Student: What is the target, and where does the binder sit?

Tutor: It is a PadR family transcriptional regulator from the Terrabacteria group. A 70-residue minibinder with three helices lies against a target helix and the neighbouring strands and loops. Every structure and outcome here is a model's prediction, not a laboratory measurement.

Student: The target sequence is: MDKPHYIGTLSPEMALLGLLYRAPAHGYDLHRKVAADLGQVWHLSQSQAYAILKRLEKRGDISGEEIPQEKLPPRLLLKMTGQGRARFLGWLETPSGGSTRAIRMEFVTRLYFIQMYFPEKTAAAFNAQKEEARKHIQRLQATLSALPDDQIHNRMSLELRLGQLETTLSWLDDWDRKIGTSK

The starting binder is: HLLMYQVFDAAFNNPELEALFEELVAAEDAHRAANDDEEDKNAPLSEDDFTPEMKAIFQRMKSMVIEMQQ

Predicted structure:
Amino acid sequence: MDKPHYIGTLSPEMALLGLLYRAPAHGYDLHRKVAADLGQVWHLSQSQAYAILKRLEKRGDISGEEIPQEKLPPRLLLKMTGQGRARFLGWLETPSGGSTRAIRMEFVTRLYFIQMYFPEKTAAAFNAQKEEARKHIQRLQATLSALPDDQIHNRMSLELRLGQLETTLSWLDDWDRKIGTSK
Amino acid sequence: HLLMYQVFDAAFNNPELEALFEELVAAEDAHRAANDDEEDKNAPLSEDDFTPEMKAIFQRMKSMVIEMQQ
Repeated sequence: MDKPHYIGTLSPEMALLGLLYRAPAHGYDLHRKVAADLGQVWHLSQSQAYAILKRLEKRGDISGEEIPQEKLPPRLLLKMTGQGRARFLGWLETPSGGSTRAIRMEFVTRLYFIQMYFPEKTAAAFNAQKEEARKHIQRLQATLSALPDDQIHNRMSLELRLGQLETTLSWLDDWDRKIGTSK
Repeated sequence: HLLMYQVFDAAFNNPELEALFEELVAAEDAHRAANDDEEDKNAPLSEDDFTPEMKAIFQRMKSMVIEMQQ
């Protein structure tokens, strides 16, 4: 009953919400910005973006206002609510799980906003994420060590997962240095 | 001539358009579930990338938005 629930929660929801942190924006511009800056992380269609924005609005994290136009349909202006702000800031402070997928997608998105809004917190964000990855590596190494030698297919799976995560940790180290020296 | 974002903006707070929008999103979700989510190039980027079902739903939405402007 006490298992982590980090798997299956990967969503571009925070990418859309976070773009509203400093100013209201139109739905078109939110999708365009995610596609331009995070399009290799999230493969987000315009319809999916609007579906996520509607869910955020129904949950109370954003609010929408129609801006009338004379010869065109009204435009939608979106803004972050107080609830949305608290949710976004809480998410920024919570490191992603130690899996390769969570790091590749959620941490990269979190780092994007940290660099935009709180660049002084960049080193801490890398350190927290590397610690989660190291914890996960240690668990996989322990499981692999306890595995009987005749469990070939389980060993194949664990060895691949371990190798991927070790590469991911090395990648985190490299980018931590790259960003630290780009000042 | 209406762009995708103009139709989706209009649908955001319009109950009749919202119902069609939910159908469009459901059709997209079903299509993506039938395909590998790891294929970056398969996400619809424009109306031309829609499946025939999605195009039909979107054309109904477009027609409704045009009528509302009149």

Each variant is compared with the parent sequence, the best binder so far. What does F12→L + P44→Y do?

Tutor: The modelled interface deteriorates. F12, in the binder's first helix, rests against target L53, K54, E57, L76 and L78. Leucine picks up target Y50 but loses E57 and L78. Binder loop position 44 only grazes the target either way, so the smaller side chain at 12 is the likelier cause.

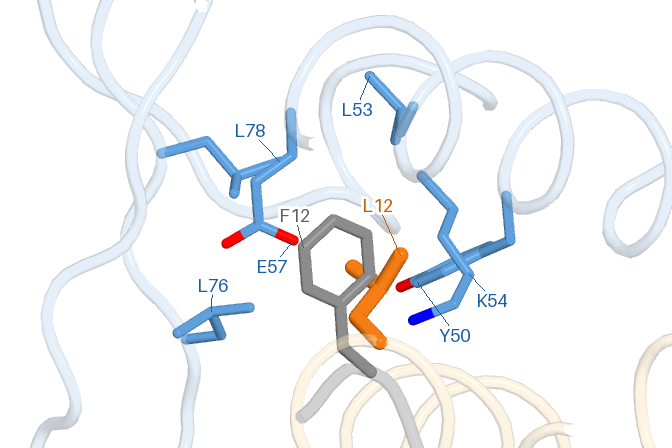
F12→L, with the old side chain gray, the new one orange, and target residues including L53, E57 and L78 blue. Dashes in these pictures mark polar contacts in a single prediction; some don't hold up in repeat predictions, and the text doesn't count them.

Student: And F12→V alone?

Tutor: That is expected to reduce affinity sharply. Valine keeps the backbone hydrogen bond to target K54 but nestles against only Y50 and L76. It is probably too short to cover the patch that the ring fills.

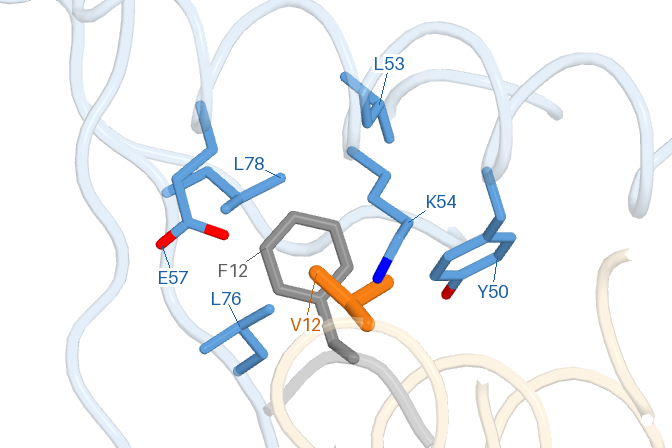
F12→V among target Y50, L53, K54, E57, L76 and L78.

Student: What about E22→Y + V25→F, in the second helix?

Tutor: The predicted effect is negative. Tyrosine gives up a salt bridge to target K58 and hardly makes contact, while phenylalanine extends from target A51 to S47 and Y50. The lost charge pair may outweigh the added packing, but the swaps aren't separated.

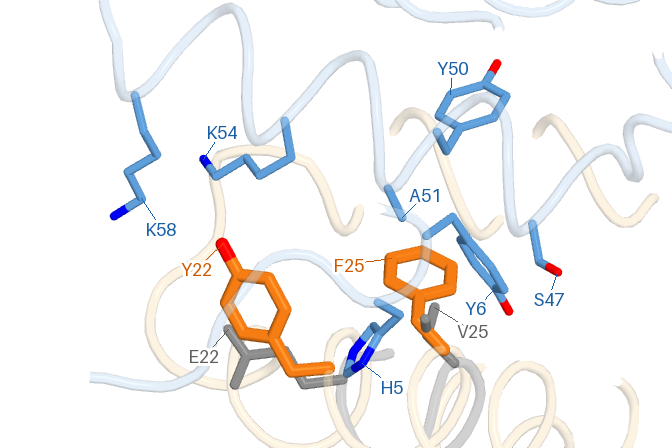
E22→Y + V25→F near target S47, Y50, A51, K54 and K58.

Student: Does A43→H, in the binder's long loop, matter?

Tutor: The prediction is essentially unchanged. Alanine already touches the target's H43, and the new histidine adds a hydrogen bond to that residue's backbone. Such a bond may simply replace one with water. The starting binder remains the parent sequence.

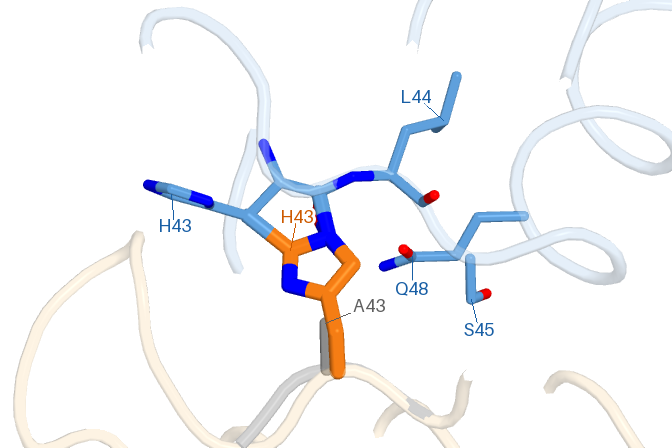
Binder A43→H beside target H43, L44, S45 and Q48.

Student: And D40→G, in the same loop?

Tutor: The modelled interface improves, and this becomes the parent sequence. Glycine largely surrenders aspartate's contact with target H43. Elsewhere, binder E39 forms a salt bridge with target R104, while target R75 gains a salt bridge from binder D9 and packing from binder Y5. A more flexible loop may let the binder settle better.

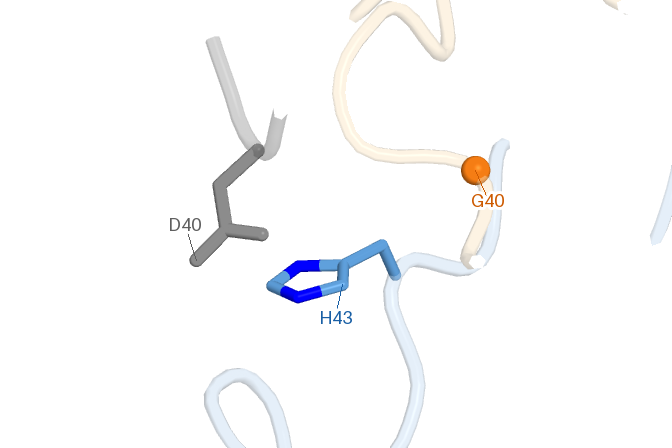
D40→G near target H43, with the old binder laid onto the new pose.

Student: How does F21→L fare?

Tutor: It is more likely to bind, by the model, and is carried forward. From the second helix, leucine meets target S47, Y50 and A51, just as phenylalanine does. Binder L24 now reaches target S47 and binder E18 reaches target K54, which suggests that a slimmer hydrophobic side chain seats this helix better.

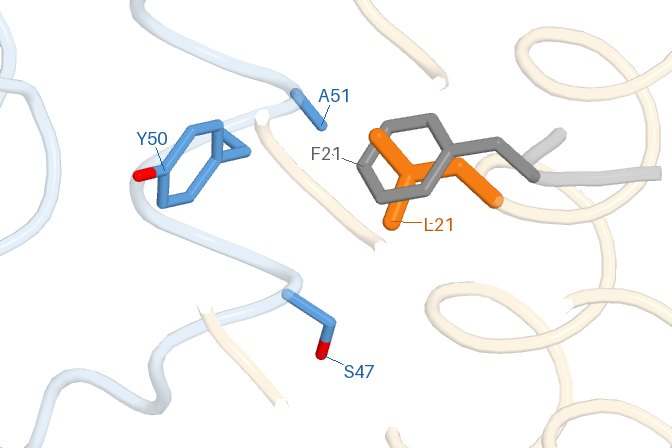
F21→L against target S47, Y50 and A51.

Student: What happens with D9→F + F12→M?

Tutor: The predicted effect is strongly negative. In the first helix, D9 pairs with target R75 and hydrogen-bonds to target Y50 and the L76 backbone. Phenylalanine lies against target P74, R75 and L76 but cannot make those bonds. Methionine at 12 also loses target E57 and L78, so both swaps could contribute.

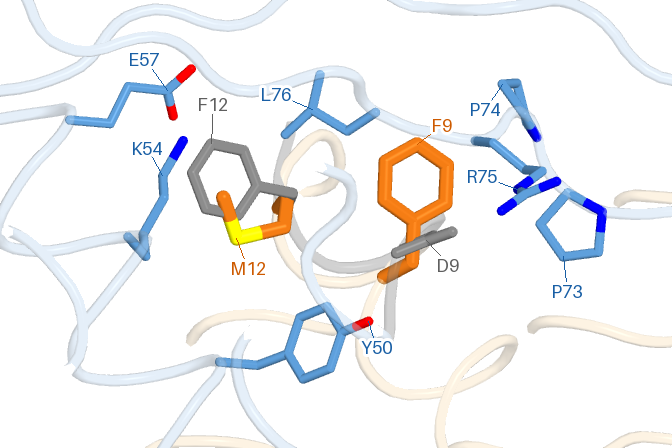
D9→F + F12→M with target Y50, K54, E57, R75 and L76.

Student: Back in the loop, what about E38→S?

Tutor: It makes no real difference to the prediction, so it isn't kept. Glutamate only brushes target I7, and serine has no lasting contact, so there seems little to lose.

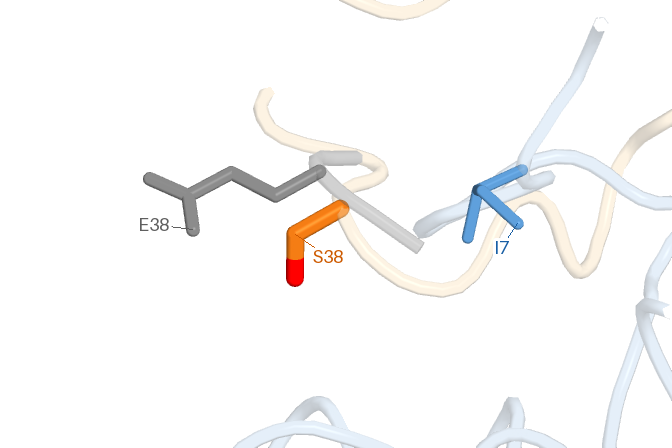
E38→S near target I7.

Student: And D29→N, in the second helix?

Tutor: The predicted effect is neutral. Aspartate skims target P4, H5 and Q48, whereas asparagine hydrogen-bonds to Q48, as binder R32 now does too. Losses elsewhere, including binder K41 against target H43, may offset that. The parent sequence keeps D29.

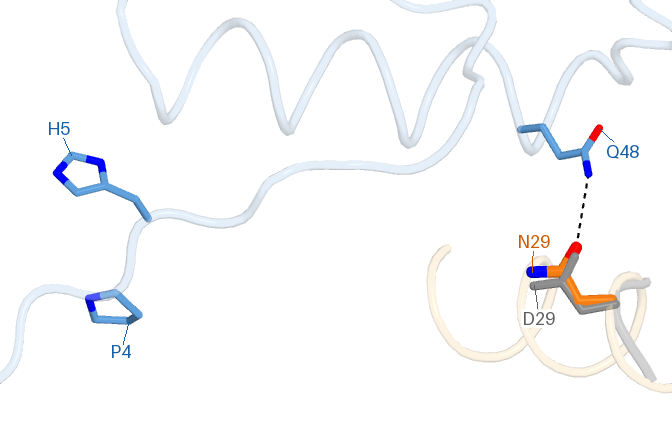
D29→N near target P4, H5 and Q48.

Student: What does L24→A do?

Tutor: The modelled interface deteriorates badly. Leucine reaches from the second helix to target S47, and alanine falls short. Binder M4 and Y5 also lose their contacts with target Q46, so L24 may brace the surrounding interface more than its own modest contact suggests.

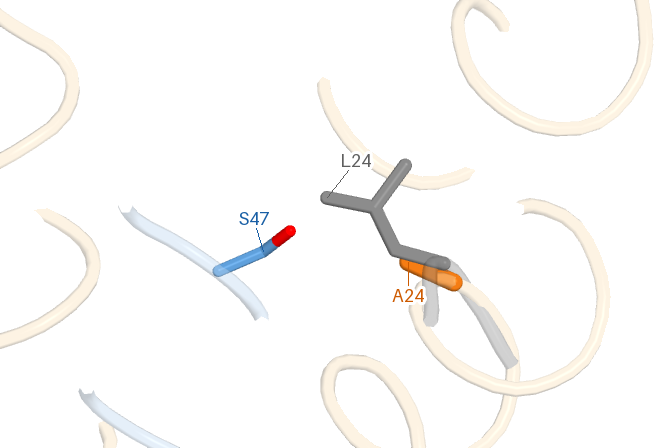
L24→A beside target S47.

Student: How about L21→Q?

Tutor: By the model, that variant is less likely to bind. Glutamine trades leucine's packing against target S47, Y50 and A51 for a hydrogen bond to the S47 backbone. The side chains are similar in size, so this spot appears to prefer a nonpolar one.

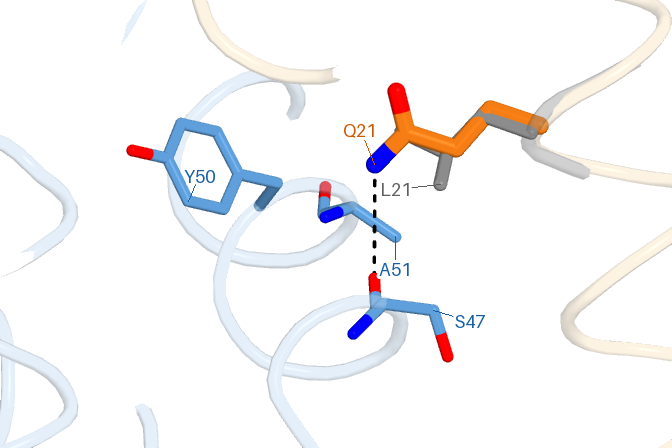
L21→Q against target S47, Y50 and A51.

Student: And E38→D?

Tutor: Expected affinity stays about level, and E38 remains. The shorter acid grazes target R101 instead of I7. Like the serine variant, this suggests that the loop position contributes little.

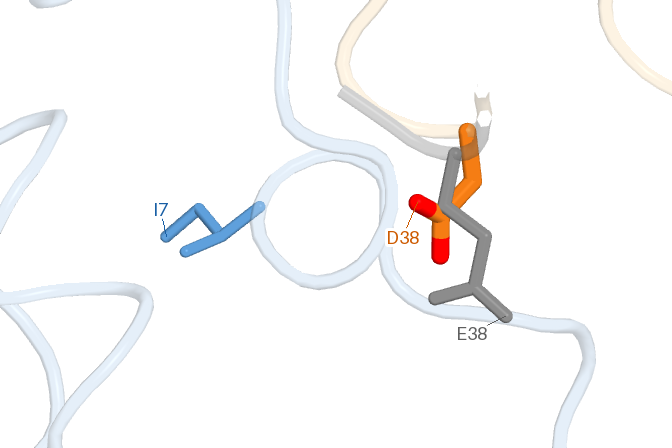
E38→D near target I7.

Student: What comes of A10→V + E18→M?

Tutor: The pair is expected to enhance affinity, and both swaps enter the parent sequence. In the first helix, valine just reaches target P73 and P74, where alanine has no stable contact. In the second, methionine stays against target K54 but loses glutamate's salt bridge to K58. These contacts don't readily explain the gain, and neither swap can be credited alone.

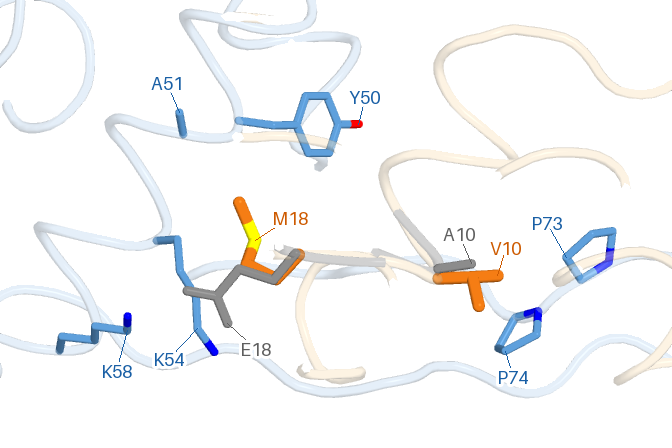
A10→V + E18→M with target K54, K58, P73 and P74.

Student: What about Y5→T + E28→K?

Tutor: The model makes it far less likely to bind. E28, in the binder's second helix, hydrogen-bonds to target S45 and S47; lysine finds no steady partner, and the binder shifts. In the first helix, threonine retains tyrosine's contacts with target Y28 and R75 and adds a hydrogen bond to R75. That points toward the charge reversal, without isolating it.

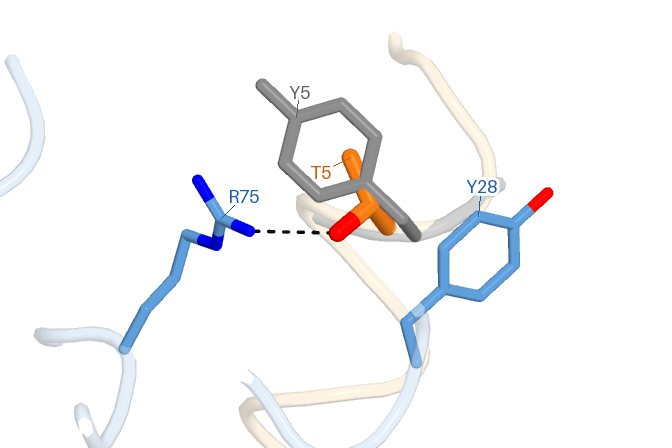
Y5→T near target Y28 and R75, with the old binder laid onto the new pose.

Student: And D9→L + D29→A?

Tutor: This is expected to reduce affinity. Leucine touches target P74, R75 and L76 but forfeits aspartate's salt bridge and hydrogen bonds. Alanine at 29 loses only a glancing contact with target Q48, so the missing polar network at 9 is the more plausible cause.

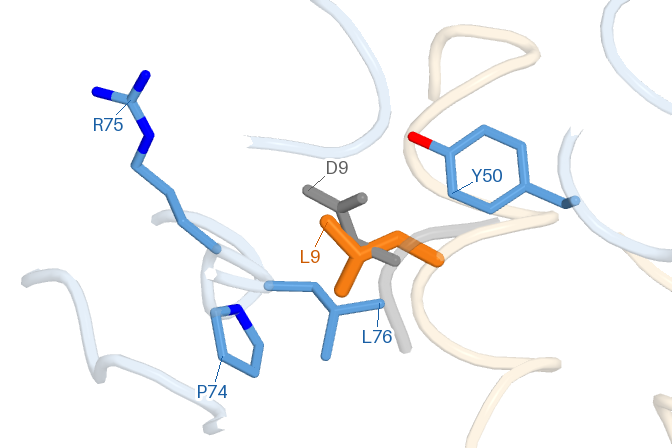
D9→L among target Y50, P74, R75 and L76.

Student: Does M4→L change anything?

Tutor: The modelled interface holds steady, and M4 stays. Either side chain leans on target Q46 from the first helix, so these similarly sized hydrophobic residues seem interchangeable here.

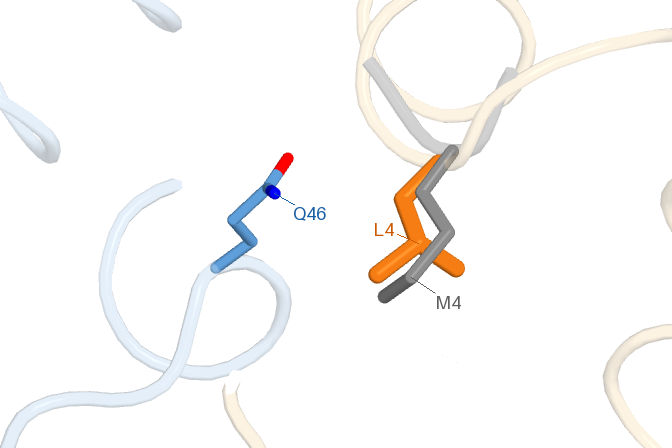
M4→L beside target Q46.

Student: And M18→I?

Tutor: It is about as likely to bind, by the model, and isn't adopted. Isoleucine lies against target K54 as methionine does, perhaps because either can cover the hydrocarbon part of lysine.

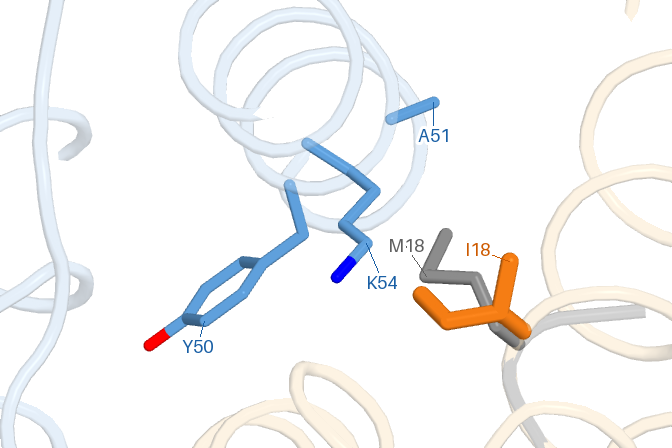
M18→I near target Y50, A51 and K54.

Student: What does L2→F + E28→K do?

Tutor: Predicted affinity falls steeply. Near the binder's N terminus, position 2 moves from target P73 to L72. Lysine again loses the hydrogen bonds to target S45 and S47, and the binder again shifts. Seeing this with different partner swaps implicates E28→K, though it never appears alone.

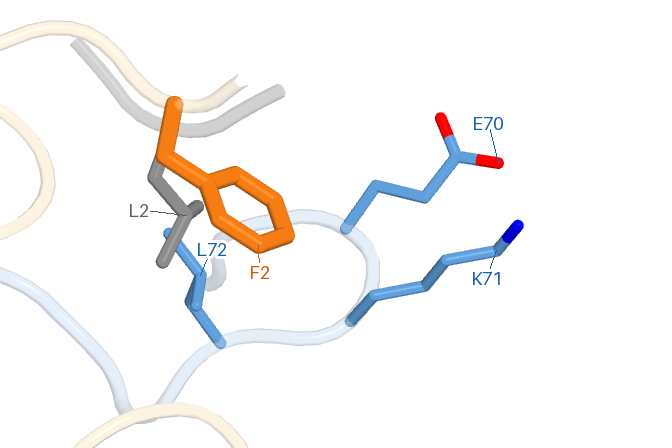
L2→F near target E70, K71 and L72, with the old binder laid onto the new pose.

Student: Which design is best overall?

Tutor: The one carrying A10→V + E18→M + F21→L + D40→G, which the model finds far more likely to bind than the start. Its sequence is: HLLMYQVFDVAFNNPELMALLEELVAAEDAHRAANDDEEGKNAPLSEDDFTPEMKAIFQRMKSMVIEMQQ

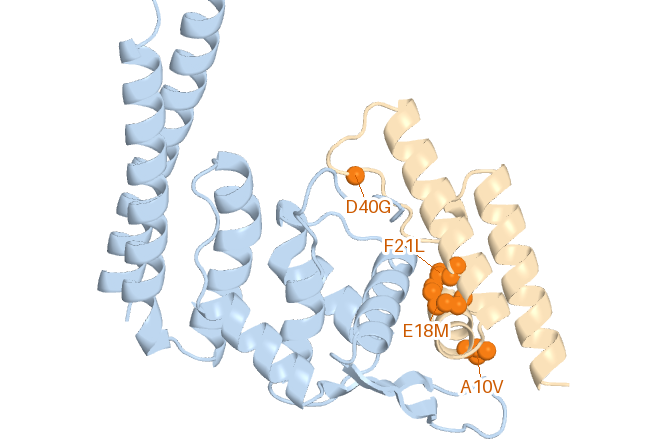
The final complex, with the target pale blue, the binder pale orange, and side chains that differ from the start as orange spheres.

Student: So what does this target want from a binder?

Tutor: On the binder's first helix, the predictions favor phenylalanine at 12, spanning target L53 and L78, and aspartate at 9, bonding to target Y50, R75 and L76. On the second, they favor leucines at 21 and 24 near target S47, and glutamate at 28 for target S45 and S47. They also favor glycine at loop position 40, and valine at 10 together with methionine or isoleucine at 18. Binder positions 4, 29, 38 and 43 tolerate the single swaps seen here.

They argue against shrinking 12 or 24 and against a polar residue at 21. On the evidence of paired swaps, they also disfavor a hydrophobic residue at 9 and a positive charge at 28.